User: A lone tryptophan stands out in a loop of this target, a pyridoxamine 5'-phosphate oxidase family protein from Lactobacillaceae.

Target: MRRTDRELTDISQIKSILADAEVIHLGIRTDCYPYVVPTNYGYEFDTNNQLTLYIHGAPVGHKRDLIAEDGRVGFAIDTDGQVLNPKDPDHDTPSFKYRSVMGYGDAKLVDDLDQKRYALQRIALHEVGHEWSNLPDAAVEHVGIIQITVNQFTAKANPGDSQKYVQN

Starting minibinder: MKYYEDVLSSLLERDFPEEFKEMLRFLRDAVRAVKKEIEEEGLGDTEEGKRRFEKAARFLINMYETEYELTVAQ

Structure prediction before any mutation:
């Protein structure tokens, strides 16, 4: 039986991972090796717990060209990474604390100015706690936005048993 | 905190199109507003305030860096 003791199914715990993490590792398809880019993100869940991710970057470039040709992407978001040392090394081995969300979805390039402004606000709110609701049109026009509709995500965590591991 | 403001002010003295200068003025004003907010919270001389300011300033500048080839914080 596969290890299920680290799987998270509670949506509130999954939402807390997205709120606490800062970097998405985005996997983009190419005709050869997979291309992986770490970047900042914004996000939202709708009333059905559908996840949308928002990425900003240059308004033109190779990443955008790849997504325009094939928008299927993978992603991983993680936080809390820490080596855990056992209190009793004769009976327990080192472990690794983490919380992660991973999955895949369909990316698209956003062109509409109001949709880009909304995406930037979601990214800024998540990353720095500030929406900048009055971004001028010129500022919004010069940013490239990628929106990801997430088709599937799973989550895993190892919080570490405080009875077994030294806490830092 | 002053580094980002000084860079943006220096860029505004250069011969760029007015549309780009309007964006630079917005960025400078936004950086100043973040600094003021942190100082009003009493965090201006703390590591937390410095970290918070750096994060916001980097987000603002990185949003446009590749489009306009800004050299700050590479």
């Amino acid at each position: 039986m596969r290890r299920t003791d680290r799987e998270l199914t509670d949506i509130s715990q999954i939402k807390s991972i997205l709120a606490d993490a800062e970097v998405i590792h985005l996997g983009i398809r190419t005709d050869c090796y997979p291309y992986v880019v770490p970047t900042n993100y914004g996000y939202e869940f709708d009333t059905n717990n559908q996840l949308t991710l928002y990425i900003h970057g240059a308004p033109v470039g190779h990443k955008r060209d790849l997504i325009a040709e094939d928008g299927r992407v993978g992603f991983a978001i993680d936080t809390d990474g820490q080596v855990l040392n056992p209190k009793d090394p004769d009976h327990d081995t080192p472990s690794f604390k983490y919380r992660s969300v991973m999955g895949y979805g369909d990316a698209k390039l956003v062109d509409d100015l109001d949709q880009k402004r909304y995406a930037l606000q979601r990214i800024a709110l998540h990353e720095v706690g500030h929406e900048w609701s009055n971004l001028p049109d010129a500022a919004v026009e010069h940013v490239g936005i990628i929106q990801i509709t997430v088709n599937q995500f799973t989550a895993k965590a190892n919080p570490g048993d405080s009875q077994k591991y030294v806490q830092n | 905190m002053k580094y980002y403001e000084d860079v943006l002010s220096s860029l505004l003295e250069r011969d760029f199109p007015e549309e780009f200068k309007e964006m630079l003025r917005f960025l400078r004003d936004a950086v100043r507003a973040v600094k003021k907010e942190i100082e009003e919270e009493g965090l201006g001389d703390t590591e937390e305030g410095k970290r918070r300011f750096e994060k916001a300033a980097r987000f603002l500048i990185n949003m446009y860096e590749t489009e306009y080839e800004l050299t700050v914080a590479q």

Expert: Every structure and binding outcome here is computed, not measured. Each design is compared with the parent, the best so far. Replaced residues are the binder's, and the partners they touch are the target's.

User: Tag E37K+L60H+M63Y+Y68Q as better, worse or tie. Glu37 grazes His130, Leu60 meets Trp132, Met63 meets Leu120, and Tyr68 lacks a steady partner.

Expert: Worse, as modelled, with no reliable placement. Histidine and tyrosine may fit those hydrophobic contacts poorly.

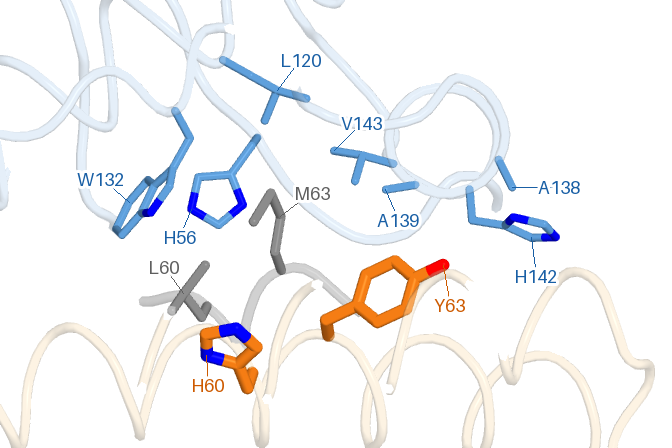
M63Y+L60H overlaid on the parent's pose near target Leu120 and Trp132, with old side chains gray, new ones orange and target residues blue. Throughout, dashed lines are the polar contacts of just the one model drawn; only those that persist from model to model count as bonds in the text.

User: How does F26I+E67A affect binding strength? Phe26 rests on Leu135 and Pro136, Glu67 on His142.

Expert: Predicted strength increases, making this the parent. The binder shifts: Ile26 meets Ala138, Ala139 and His142, while Ala67 skims the Gly57 region. Binder Ala33, Val34 and Glu37 gain Pro136, Trp132 and Ser133 respectively, though binder Lys55 loses its salt bridge to target Glu22. The smaller side chains together may permit this reseating.

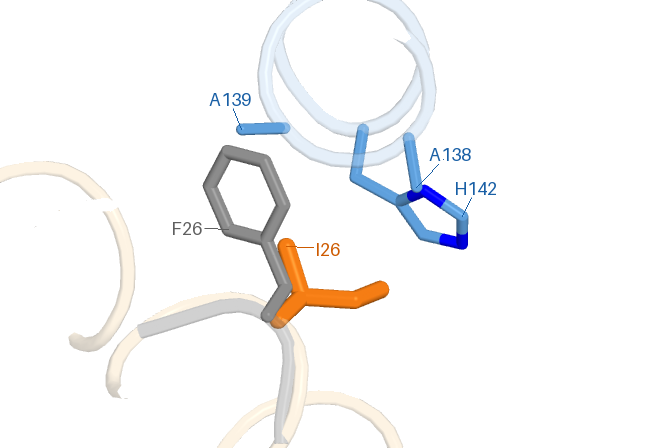
F26I near target Ala138, Ala139 and His142, with the old binder overlaid on the new pose.

User: Does A33K+F59M lose affinity? Ala33 touches Pro136; Phe59 touches Asn40, Ile123, Glu127, Val128 and Trp132.

Expert: Yes, predicted affinity falls sharply, and no dependable pose emerges. A long, charged lysine may crowd target Pro136, though either replacement could be responsible.

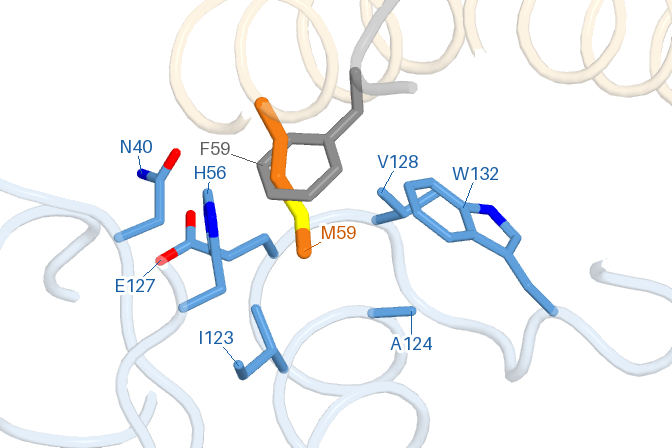
F59M among target Ile123, Val128 and Trp132.

User: Is D29V+A33Y harmful or helpful? Ala33 lies against Pro136, which Asp29 only brushes.

Expert: Very harmful, the prediction suggests, with placement uncertain. Both designs enlarging binder position 33 suffer, hinting at limited room there.

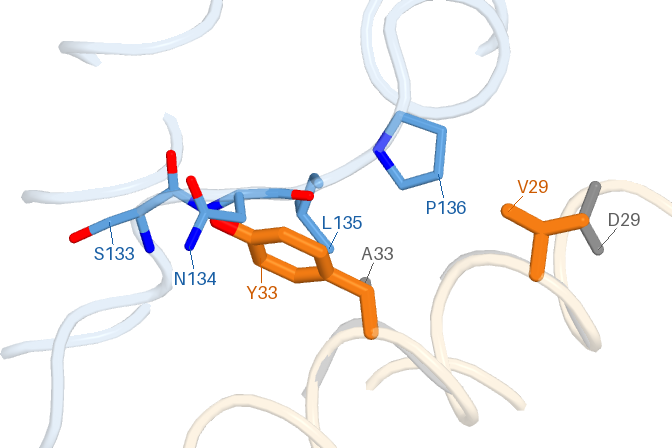
A33Y+D29V overlaid on the parent's pose near target Asn134 and Pro136.

User: Is A56S+Y68F better, worse or a tie? Ala56 touches Trp132; Tyr68 still has no steady partner.

Expert: Better, by prediction, and both carry forward. Ser56 keeps the packing and adds a hydrogen bond to Trp132, which binder Met63 now also reaches. Phe68 makes no lasting contact, so the small hydroxyl is the likelier contributor, though it is not tested alone.

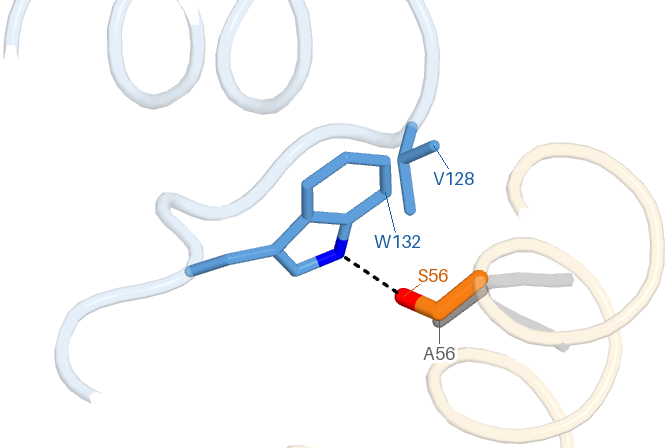
A56S beside target Val128 and Trp132.

User: Identify the impact of E37V+K55E+F59L+A67F on binding strength. Glu37 hydrogen-bonds to Ser133, and Lys55 to Val128's backbone. Phe59 sits among Ile123, Val128 and Trp132; Ala67 skims Pro59.

Expert: Computed strength decreases greatly, leaving no trustworthy pose. Lost hydrogen bonds or crowding by Phe67 could explain it.

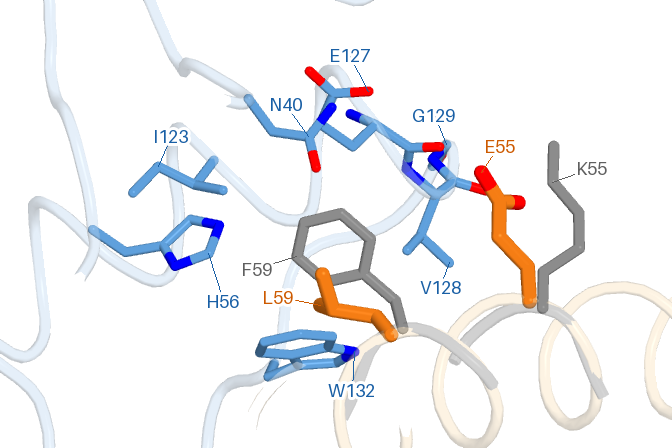
F59L+K55E overlaid on the parent's pose near target Glu127, Val128 and Trp132.

User: Does R52N+M63N lose affinity? Arg52 hydrogen-bonds to His130; Met63 contacts His56, Leu120, Trp132 and Val143.

Expert: Yes, a large loss is predicted. Asn52 touches His130 without the bond. Asn63 bonds to His56 but gives up the other partners, probably being too short and polar for that hydrophobic pocket.

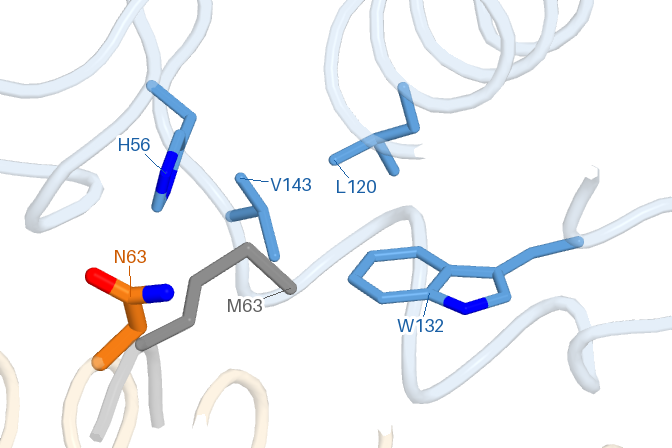
M63N among target His56, Leu120, Trp132 and Val143.

User: Is K55I+L60N harmful or helpful? Lys55 bonds to Val128's backbone, and Leu60 leans on Trp132.

Expert: Very harmful, apparently: the prediction finds no convincing pose. Isoleucine's side chain cannot donate that hydrogen bond, and asparagine likely covers the tryptophan poorly.

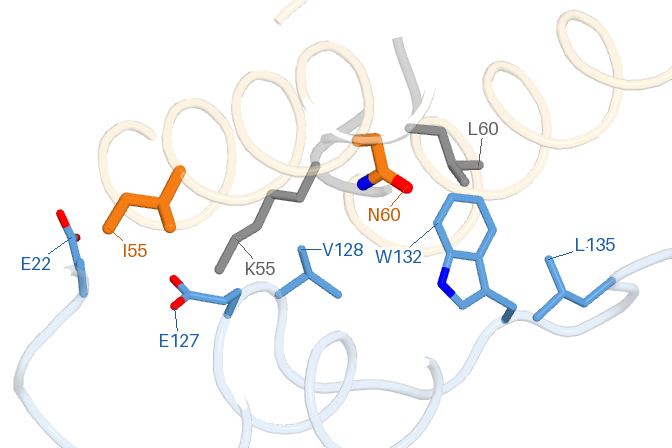
L60N+K55I near target Val128 and Trp132.

User: Tag E37T+N62I as better, worse or tie. Glu37 bonds to Ser133's backbone and side chain; Asn62 has no regular partner.

Expert: Far worse, as modelled. Thr37 bonds to Asn134 instead, Ile62 finds no steady contact, and binder Ile26 loses Ala138. Threonine may be too short to preserve the Ser133 bonds.

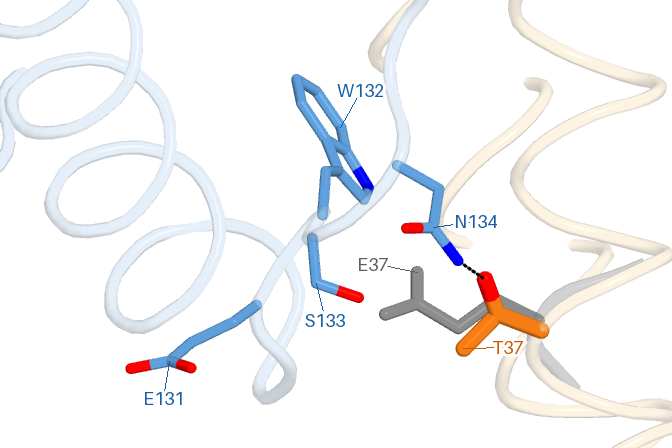
E37T beside target Ser133 and Asn134.

User: What does A30T+A67L do to binding strength? Ala30 grazes Leu135, Pro136 and Ala139; Ala67 grazes Gly57 through Pro59, plus His142.

Expert: Expected strength drops steeply. Thr30 reaches Val128 and bonds to Trp132, and Leu67 meets Ala139, but binder Arg52 loses its His130 bond and Ser56 its Trp132 packing. The added bulk seems to displace the binder.

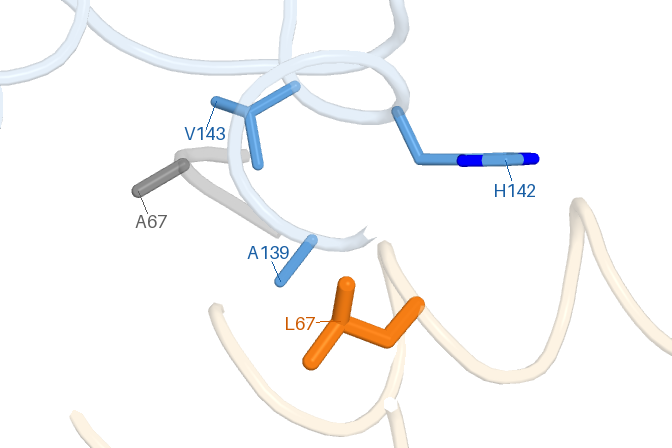
A67L near target Ala139 and His142, with the old binder overlaid on the new pose.

User: Does N62Q+T66E lose affinity? Asn62 lacks a steady contact, and Thr66 just reaches Ala58.

Expert: No, it gains predicted affinity and becomes the parent. Gln62 hydrogen-bonds to Asn40, while Glu66 lies against Gly57 and forms a salt bridge with target Lys63. Binder Glu22 and Leu70 gain His142 and Val60 respectively. Longer polar side chains plausibly span gaps the shorter ones cannot.

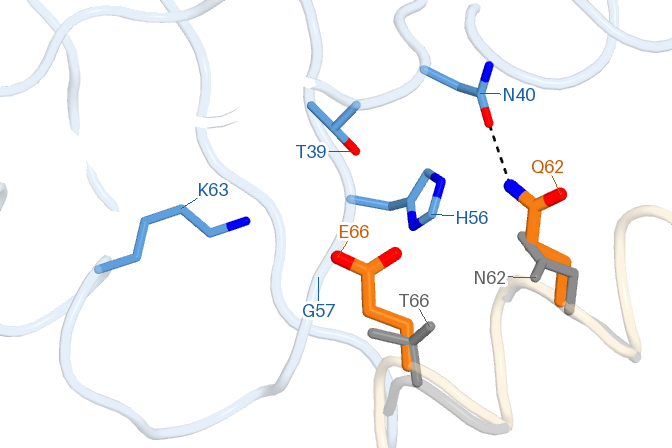
T66E+N62Q near target Asn40, Gly57 and Lys63.

User: Is E37Y+Q62R+A67I+L70V harmful or helpful? Glu37 bonds to Ser133 and Gln62 to Asn40; Ala67 skims the Gly57 region, and Leu70 covers Ala58 and Val60.

Expert: Harmful, going by the prediction. Ile67 settles against Gly57, Ala58 and Val143, but Tyr37 keeps only packing with Ser133, and Arg62 and Val70 disengage. The lost hydrogen bonds may outweigh the added packing.

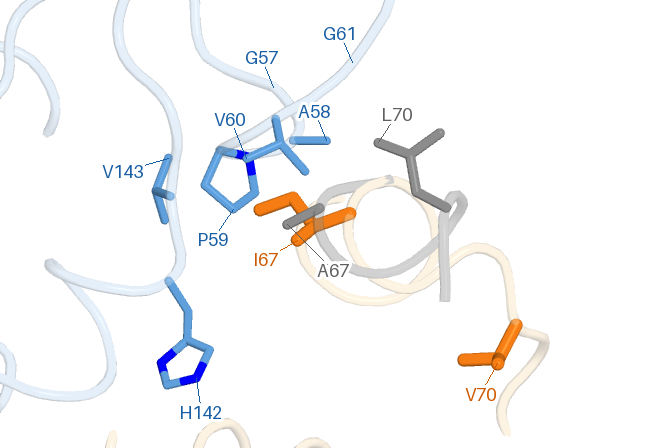
A67I+L70V near target Gly57, Ala58, Val60 and Val143.

User: Is R52I+Q62N+Y64F+F68Y better, worse or a tie? Arg52 bonds to His130, Gln62 to Asn40 and Tyr64 to Ala139's backbone; Phe68 now touches His142.

Expert: A predicted tie, so the parent stays. Those bonds vanish and Tyr68 only brushes His142, yet Ile52 and Phe64 retain their packing. A new bond from binder Glu41 to His130 may help compensate.

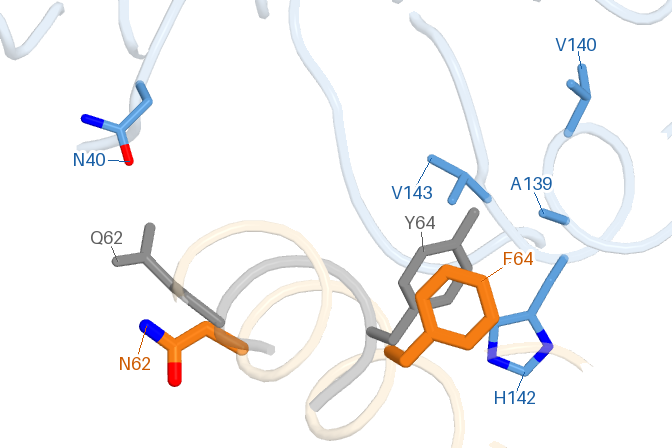
Y64F+Q62N near target Asn40, Ala139 and His142.

User: Identify the impact of E22Y+E37Q+Y64L+F68Y on binding strength. Glu22 bonds to His142, Glu37 to Ser133 and Tyr64 to Ala139; Tyr64 and Phe68 both touch His142.

Expert: Modelled strength decreases. Gln37 keeps the Ser133 bonds and adds one to Glu131's backbone, but Tyr22 meets His142 without bonding, Leu64 makes only glancing contact, and Tyr68 detaches. A looser hold around target His142 may contribute.

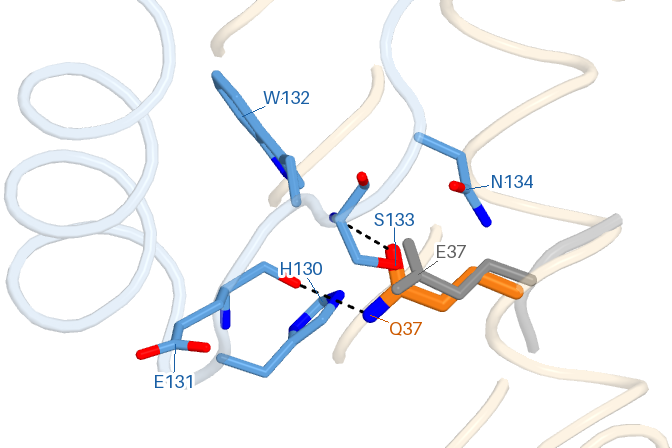
E37Q beside target Glu131 and Ser133.

User: Does I38L+R52I+F59L+Y64M lose affinity? Ile38 has no steady partner, Arg52 bonds to His130, and Tyr64 to Ala139. Phe59 contacts Asn40, His56, Ile123, Glu127, Val128 and Trp132.

Expert: No, predicted affinity rises, and this becomes the parent. Leu38 and Ile52 flank His130, which binder Glu37 now touches and Glu41 hydrogen-bonds. Leu59 keeps Glu127, Val128 and Trp132, while Met64 makes only light contact. Enclosing the histidine ring may outweigh the contacts surrendered, though no replacement is isolated.

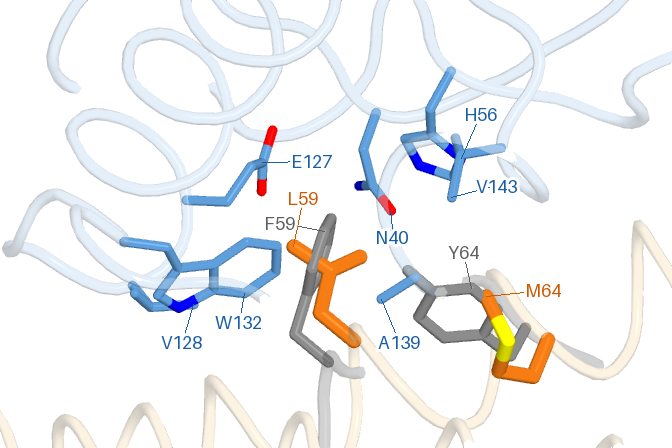
F59L+Y64M near target Val128, Trp132 and Ala139.

User: Is S10E+E13K harmful or helpful? Neither Ser10 nor Glu13, in the first helix, steadily touches the target.

Expert: Neither, apparently: predicted binding is about the same, and the parent stays. The new residues also lie outside the interface, which probably explains it.

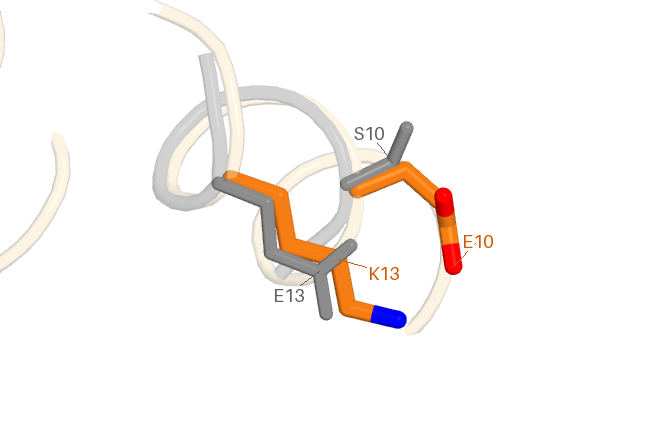
S10E+E13K, with no target residue close enough to draw.

User: Which design is best overall?

Expert: The one carrying F26I+I38L+R52I+A56S+F59L+N62Q+Y64M+T66E+E67A+Y68F. It is predicted to bind far better than the start, with a confidently modelled interface.

Final sequence: MKYYEDVLSSLLERDFPEEFKEMLRILRDAVRAVKKELEEEGLGDTEEGKRIFEKSARLLIQMMEEAFELTVAQ

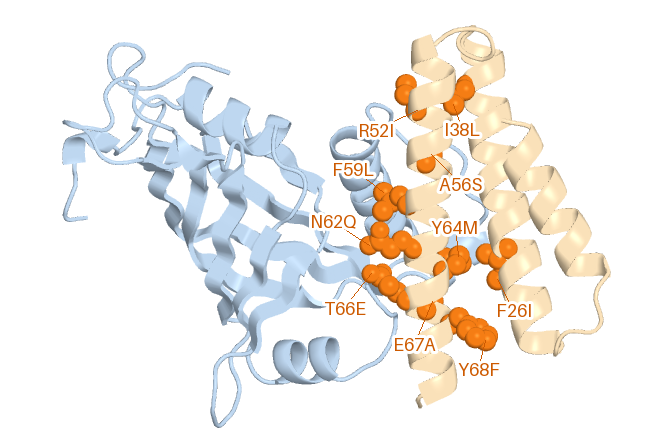
The final complex, with the target pale blue, the binder pale orange and side chains differing from the start as orange spheres.

User: What does this target want from a binder?

Expert: The predictions favor surrounding target Trp132 from the binder's second and third helices, with hydrophobic Val34, Leu59, Leu60 and Met63 plus a small hydrogen-bonding Ser56. They favor aliphatic side chains at binder positions 38 and 52 around target His130, and at 26 against target Ala139 and His142. Around this core, long polar binder residues appear useful: Glu37 reaches Ser133, Glu41 His130, Gln62 Asn40, and Glu66 His56.

They disfavor designs that enlarge binder Ala30, Ala33 or Ala67, put polar residues at 60 or 63, or replace Lys55. Those lessons are tentative because the replacements come in groups: F59L appears in both a much worse design and an improved one.